Engineer: A histidine sits amid the site, on a helix of our target, a VOC family protein from Alphaproteobacteria.

The target sequence is: MFSHATVGTTDIRRAVAFYDAVLTDLGIARQEADLEKGYAGYALAPETTPQFWVMLPINHQPATVGNGVTIAFEAPDRPTVDRFHAAALAHGGTNEGPPGLRPHYHPDYYGAYVRDPDGNKLCCVCHRPA

The starting minibinder is: SEILELLIKKNKEGYLIIIFDKNGYPLVFMEKGKYQPYHSTEESKKLSEYLKDMKFKTGEEALRAIMEFVKDKGAKYRMVPQ

Backbone model:
Amino acid sequence: MFSHATVGTTDIRRAVAFYDAVLTDLGIARQEADLEKGYAGYALAPETTPQFWVMLPINHQPATVGNGVTIAFEAPDRPTVDRFHAAALAHGGTNEGPPGLRPHYHPDYYGAYVRDPDGNKLCCVCHRPA
Amino acid sequence: SEILELLIKKNKEGYLIIIFDKNGYPLVFMEKGKYQPYHSTEESKKLSEYLKDMKFKTGEEALRAIMEFVKDKGAKYRMVPQ
């Protein structure tokens, strides 16, 4: 479905420190980075797509956040959703919804919501039954 | 003895505290003066229940309350780097 998704940052080194920490338990690794040019790309190793990118905006203006945008990562189990949330808070993210069931989506939806240090909203979700 | 790991981070709204078990799994977190469990292990439930109505003005107060909870187990703690 998606080829890739990109979010903006004002501080690429801070962003890489955050995403390295929160994506590792999902099996998602940094595949490419140029910190001088200001970008880093992540994928589920050894896959090449879909990709997640964080970058300094190409127009050289400060990054902004789209209201209502959420990028969701899928976790294999509920403990991994918990670890994602804790890692995000530990590495400069903010809490937007602790890990838990959200049955109004479906009975097994176990998700957590955070913002990265630039304010981009993220979700980590496990869809599998307990 | 059991070792618990504590992350204590001050921000503009107070203290963020995350408590991990000896294997690095998060048990509870505190934000804006409220503790919440990460998941339903017996350990996280017991700790969350003990802490659930506690509020702290400083990271030192939070540390002392956690140490009191674990003191009879001979448990220790360490600060987790950010």

Analyst: That is the target's His85, flanked by Asp82, Arg83, Ala86 and Leu89. Every structure and outcome here is a computed prediction, with no assay behind it.

Engineer: Take Y38V with H39N. The binder's loop residue Tyr38 touches the target's Asp82, His85, Ala86 and Pro99 and hydrogen-bonds to His85, while His39 grazes Asp82 and Tyr110. Does this undermine what the start does well?

Analyst: Yes, predicted binding weakens, so the start remains the incumbent, our best so far. Val38 keeps only Asp82 and Pro99, and Asn39 still just grazes. Losing the ring's reach to His85 probably contributes.

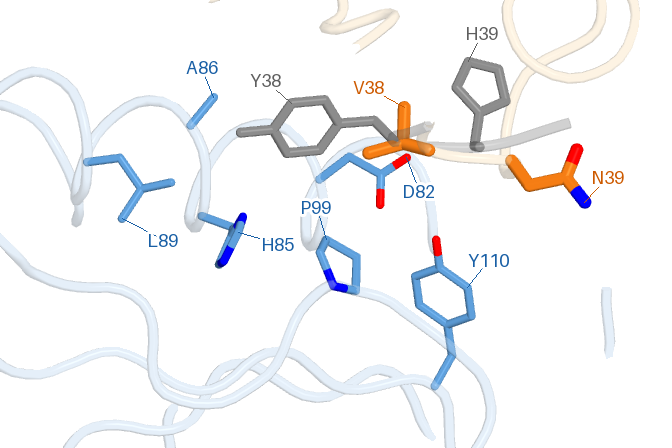
Y38V and H39N near the target's Asp82, His85 and Pro99, with old side chains gray, new ones orange and target residues blue. The close-ups each come from a single predicted structure, whose polar contacts are dashed; the text goes by what most predictions agree on, which may be fewer bonds.

Engineer: The binder's loop residue Tyr25 lies against the target's Pro79, Asp82 and Arg83, hydrogen-bonding to Asp82. Is the interaction likely to be reinforced by Y25N?

Analyst: Yes, greatly, in the prediction, and this becomes the incumbent. Asn25 trades those contacts for a hydrogen bond to Arg83, and the binder's Ile18 gains the target's Leu89. A small amide may suit this charged patch better than a bulky ring.

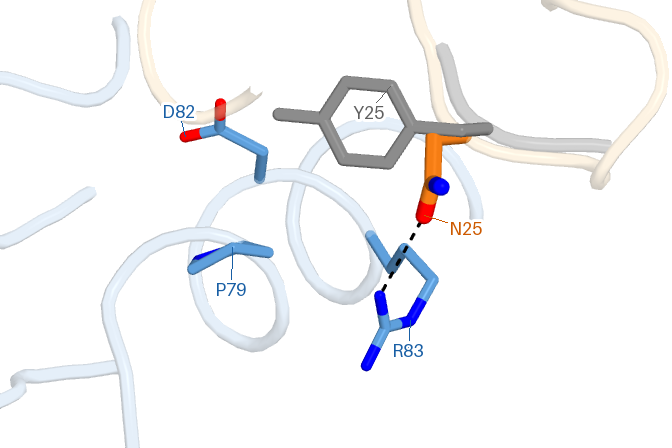
Y25N beside the target's Pro79, Asp82 and Arg83.

Engineer: The binder's His39 brushes the target's Asp82, and its own Arg78, on a strand, brushes the target's Ala90 and His91. Would the H39P, R78V variant bind better or worse?

Analyst: Better, as modelled, and both mutations carry forward. Pro39 meets the target's Pro99 and Tyr110, and Val78 rests on Ala90. Compact nonpolar side chains plausibly suit these surfaces, though the credit can't be divided.

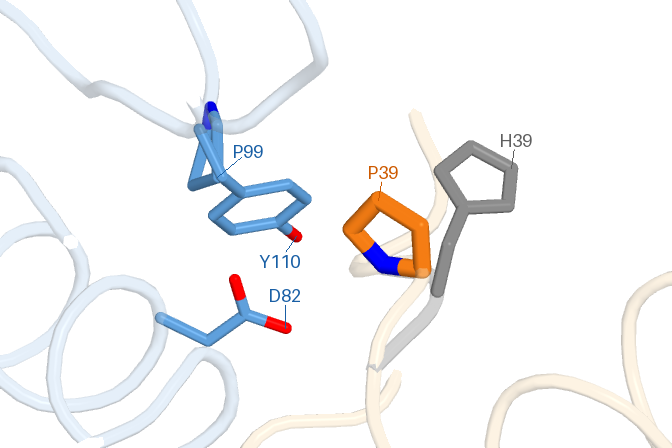
H39P with the target's Asp82, Pro99 and Tyr110.

Engineer: The binder's Phe20, on the first strand, touches the target's Ala86, and its loop residue Pro26 touches Asp82, Arg83 and Ala86. Do F20Q and P26I undermine the incumbent?

Analyst: Yes, severely, by prediction. No reliable bound arrangement emerges. Losing a hydrophobic ring or proline's backbone constraint could each be responsible.

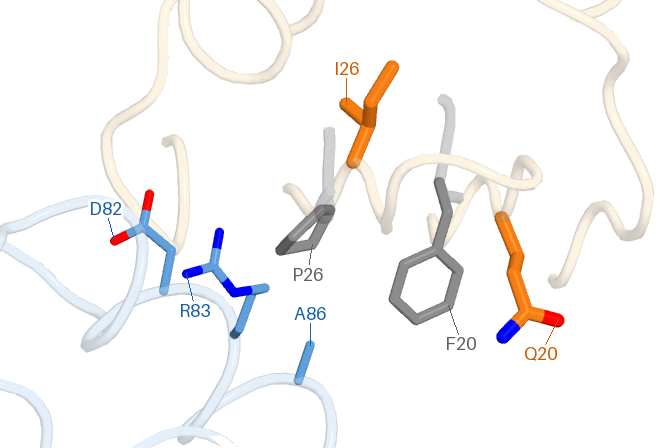
F20Q and P26I laid onto the earlier pose, near the target's Asp82, Arg83 and Ala86.

Engineer: On that strand, the binder's Leu16 contacts the target's Leu89, and Phe20 contacts Ala86. Are L16Y and F20Y likely to reinforce the interaction?

Analyst: No, they likely undermine it badly, and the binder's placement becomes uncertain. Extra bulk and hydroxyls may fit this nonpolar patch poorly.

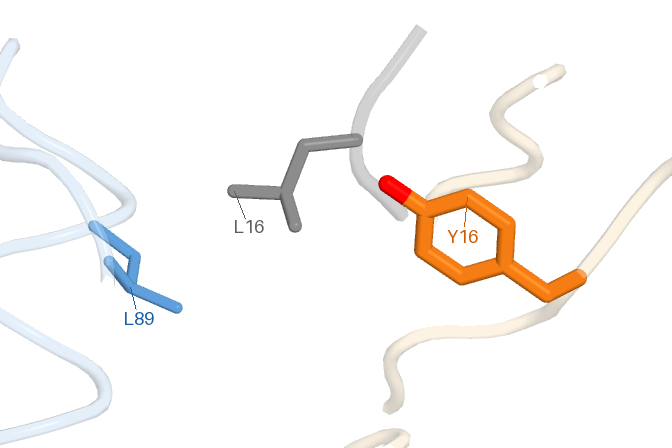
L16Y laid onto the earlier pose, beside the target's Leu89.

Engineer: F20M with Y38L replaces the binder's rings over the target's Ala86 and His85. Would it bind better or worse?

Analyst: Far worse, the prediction says, with no trustworthy complex. Both replacements are hydrophobic, so ring shape or the tyrosine's hydrogen bond may be what is missing.

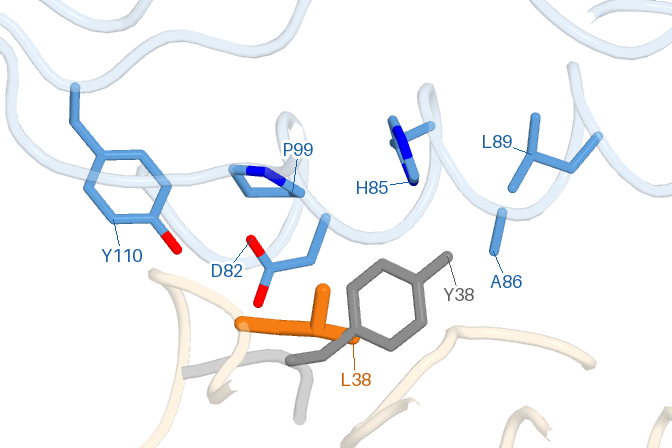
Y38L laid onto the earlier pose, near the target's Asp82, His85, Ala86 and Pro99.

Engineer: Does P26Y alone, where the binder's proline nestles against the target's Asp82, Arg83 and Ala86, undermine the incumbent?

Analyst: Yes, predicted binding falls sharply and the pose is unresolved. This isolates the position: proline's compactness or its hold on the loop probably matters.

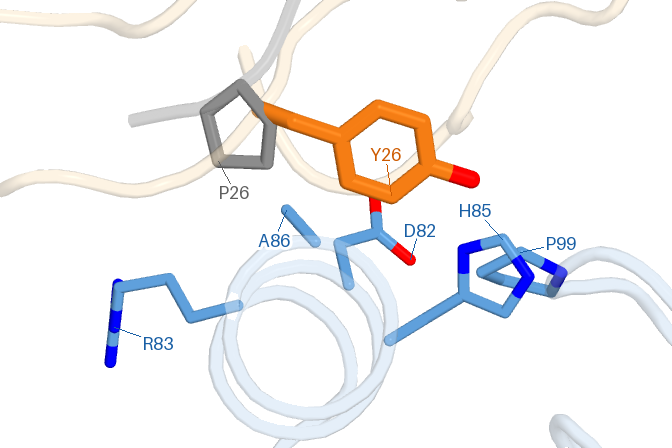
P26Y laid onto the earlier pose, by the target's Asp82, Arg83 and Ala86.

Engineer: The binder's strand residues Phe29 and Val80 touch the target, the former at His85, Leu89, Asn95 and Pro98, the latter at Ala90. Would F29H with V80E likely reinforce the interaction?

Analyst: No, it is likely much weakened, with no dependable docking. Both mutations put polar groups against largely nonpolar surface, where shedding water is probably costly.

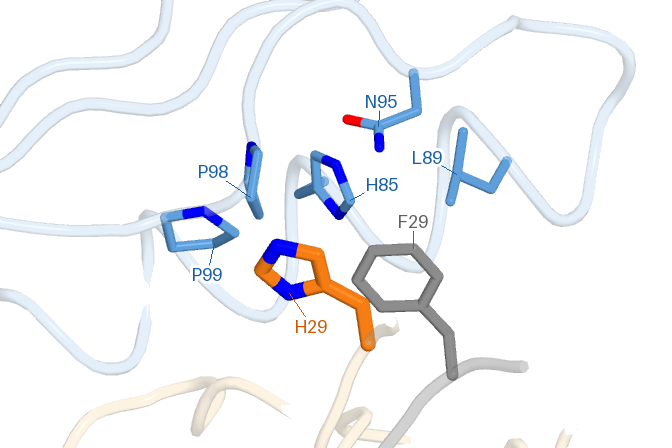
F29H laid onto the earlier pose, among the target's His85, Leu89, Asn95 and Pro98.

Engineer: The binder's strand residue Glu31 hydrogen-bonds to the target's Asn95. Its loop residue Ser40 touches the target's Arg78 and Pro79 and bonds to Asp82 through backbone and side chain. Is E31D with S40Q better or worse?

Analyst: Much worse, as computed. Asp31 keeps its bond, but Gln40 abandons serine's contacts for a hydrogen bond to Tyr110, and the binder's Thr41 loses Pro79. The longer side chain may displace the loop.

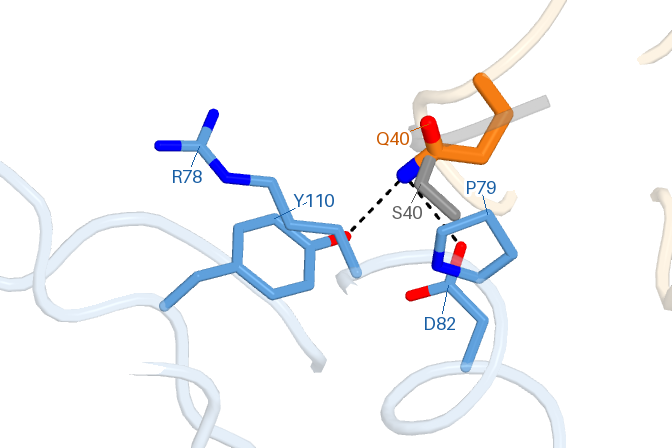
S40Q with the target's Arg78, Pro79, Asp82 and Tyr110.

Engineer: P39H and S40N change the binder's proline against the target's Pro99 and Tyr110, and its serine at Asp82. Do they undermine the incumbent?

Analyst: Yes, heavily, in the model. His39 gives up proline's contacts for a backbone bond to Asp82. Asn40 bonds to Asp82 and Tyr110, but the binder's Thr41 and Val78 lose their contacts. New hydrogen bonds apparently don't repay lost packing.

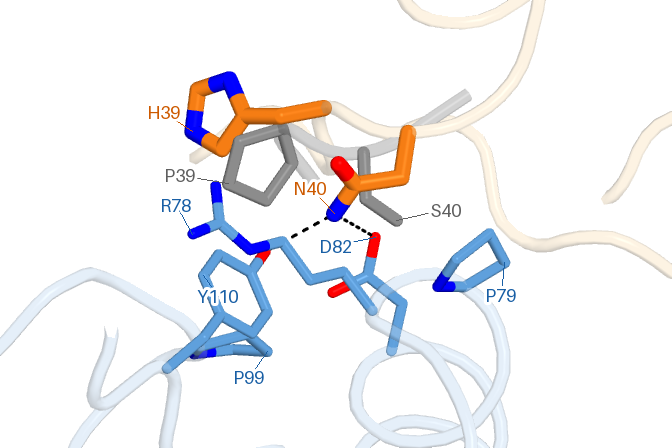
P39H and S40N near the target's Asp82, Pro99 and Tyr110.

Engineer: The binder's Ser40 holds the target's Asp82, and neighbouring Thr41 touches Pro79. Are S40H and T41F likely to reinforce the interaction?

Analyst: No, a large loss is expected. His40 keeps serine's contacts and adds Tyr110, while Phe41 spreads onto Asp82 and Arg83. Yet the binder's Ile18 loses Ala86, Phe29 loses Asn95 and Pro39 loses Tyr110, so the bulk may shift the whole face.

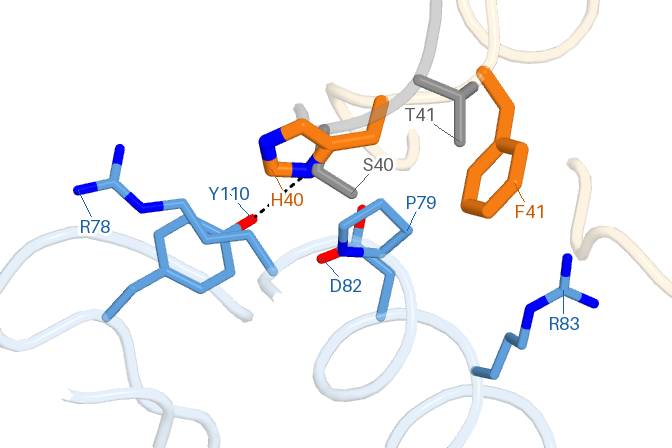
S40H and T41F beside the target's Pro79, Asp82, Arg83 and Tyr110.

Engineer: The binder's strand residue Gln36 skims the target's Asn95 and Pro98, and Tyr38 bonds to His85. Would Q36Y with Y38F bind better or worse?

Analyst: Worse, by prediction. Tyr36 settles on Pro98 and Phe38 keeps the ring contacts, but the His85 bond disappears, as does the binder's Asn25 bond to Arg83. The missing hydroxyl is a plausible cause.

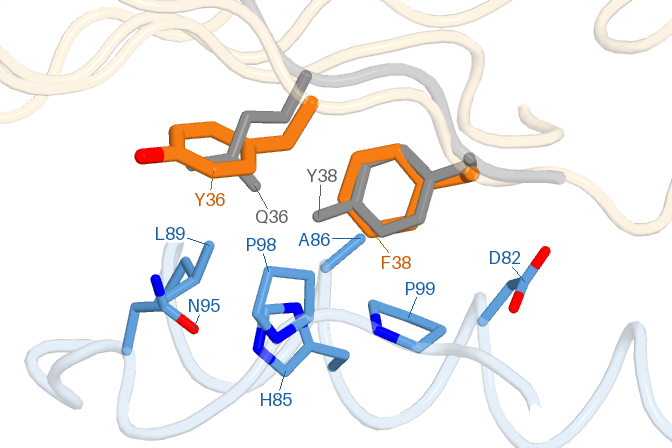
Q36Y and Y38F near the target's His85, Asn95 and Pro98.

Engineer: The binder's Pro26 and Ser40 both contact the target's Asp82. Do P26N and S40M undermine the incumbent?

Analyst: Yes, drastically, as modelled, leaving no credible pose. Asparagine may loosen one loop, and methionine lacks serine's hydrogen-bonding hydroxyl.

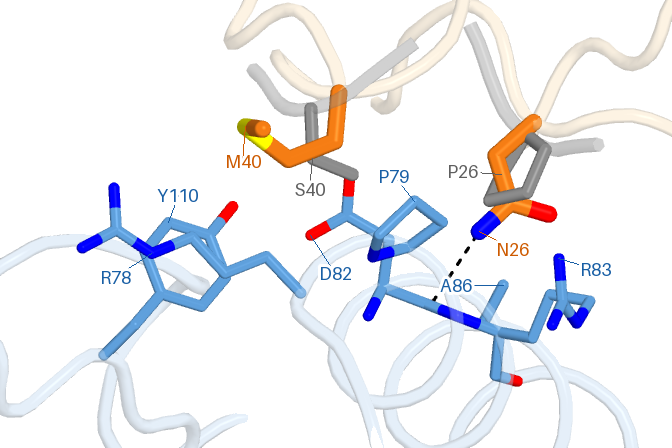
P26N and S40M laid onto the earlier pose, around the target's Pro79, Asp82 and Arg83.

Engineer: The binder's Glu31 and Tyr38 hydrogen-bond to the target's Asn95 and His85 respectively. Is E31F with Y38F likely to reinforce the interaction?

Analyst: No, it likely suffers greatly, and the complex is poorly determined. Phenylalanine can make neither bond, and its bulk may fit badly at position 31.

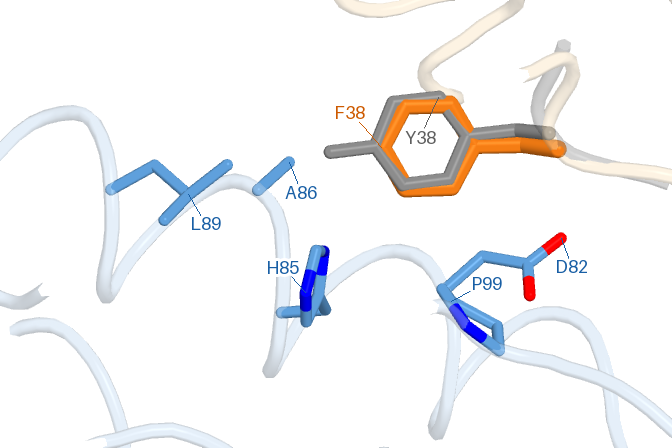
Y38F with the target's Asp82, His85, Ala86 and Pro99.

Engineer: The binder's Gln36 skims the target's Asn95 and Pro98, while Pro37 has no consistent contact. Would Q36Y with P37V bind better or worse?

Analyst: Better, as predicted, making it the incumbent. The contacts don't explain why: Tyr36 only grazes Pro98, Val37 makes no lasting contact, and the binder's Glu31 loses its Asn95 bond. Valine may simply suit the strand better.

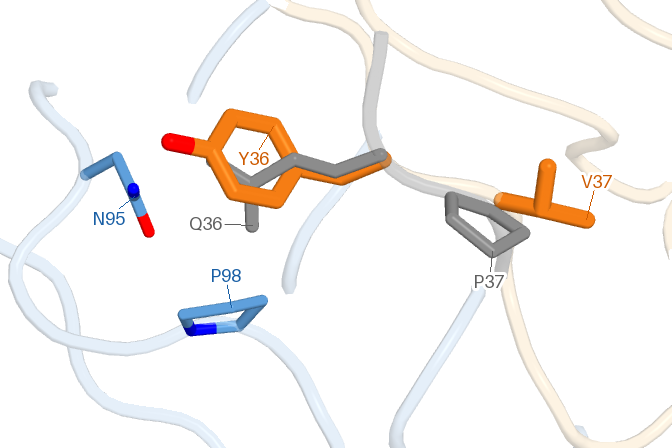
Q36Y and P37V near the target's Asn95 and Pro98.

Engineer: The binder's Tyr38 bonds to the target's His85, and Ser40 bonds to Asp82 and now the backbone of the target's Arg78. Do Y38V and S40Y undermine the incumbent?

Analyst: Yes, predicted binding drops steeply, with no convincing placement. Valine probably leaves a gap while tyrosine crowds serine's niche.

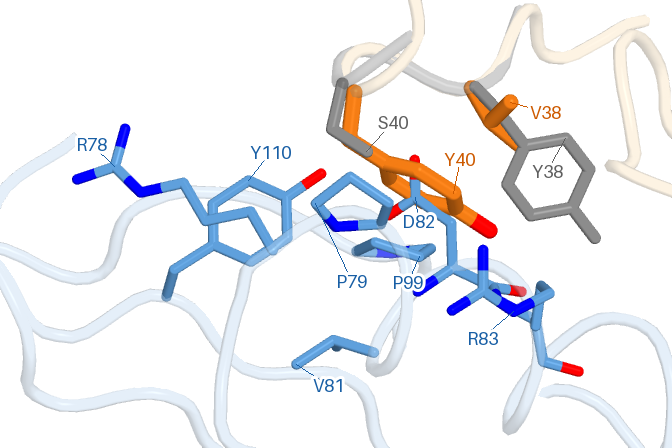
Y38V and S40Y laid onto the earlier pose, near the target's Arg78, Asp82 and Pro99.

Engineer: Which design is best overall?

Analyst: The one carrying Y25N, Q36Y, P37V, H39P and R78V. Its modelled interface is confident, and it is predicted to bind far better than the start.

Its sequence is: SEILELLIKKNKEGYLIIIFDKNGNPLVFMEKGKYYVYPSTEESKKLSEYLKDMKFKTGEEALRAIMEFVKDKGAKYVMVPQ

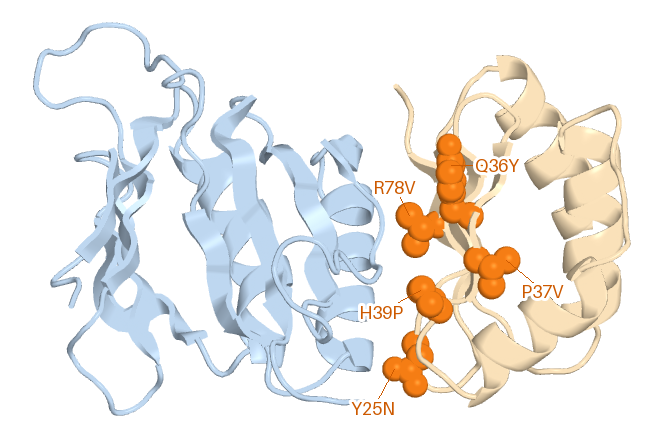
The final complex, target pale blue and binder pale orange, with side chains that differ from the start as orange spheres.

Engineer: What does this target want from a binder?

Analyst: The predictions favor nonpolar cover for the target's Ala86, Leu89 and Ala90, supplied by the binder's Leu16, Ile18, Phe20, Phe29, Val78 and Val80. They favor a tyrosine at binder position 38, whose ring and hydroxyl both engage His85, and compact prolines at 26, against the helix, and 39, against Pro99 and Tyr110. The charged patch suits small polar partners: the binder's Asn25 for Arg83 and Ser40 for Asp82, with Thr41 beside Pro79.

They disfavor a tyrosine at binder position 25, replacing Pro26 or Tyr38, enlarging Ser40, and putting polar groups on the nonpolar patch. Most of that evidence comes from paired mutations, so only the effects at 25 and 26 are isolated.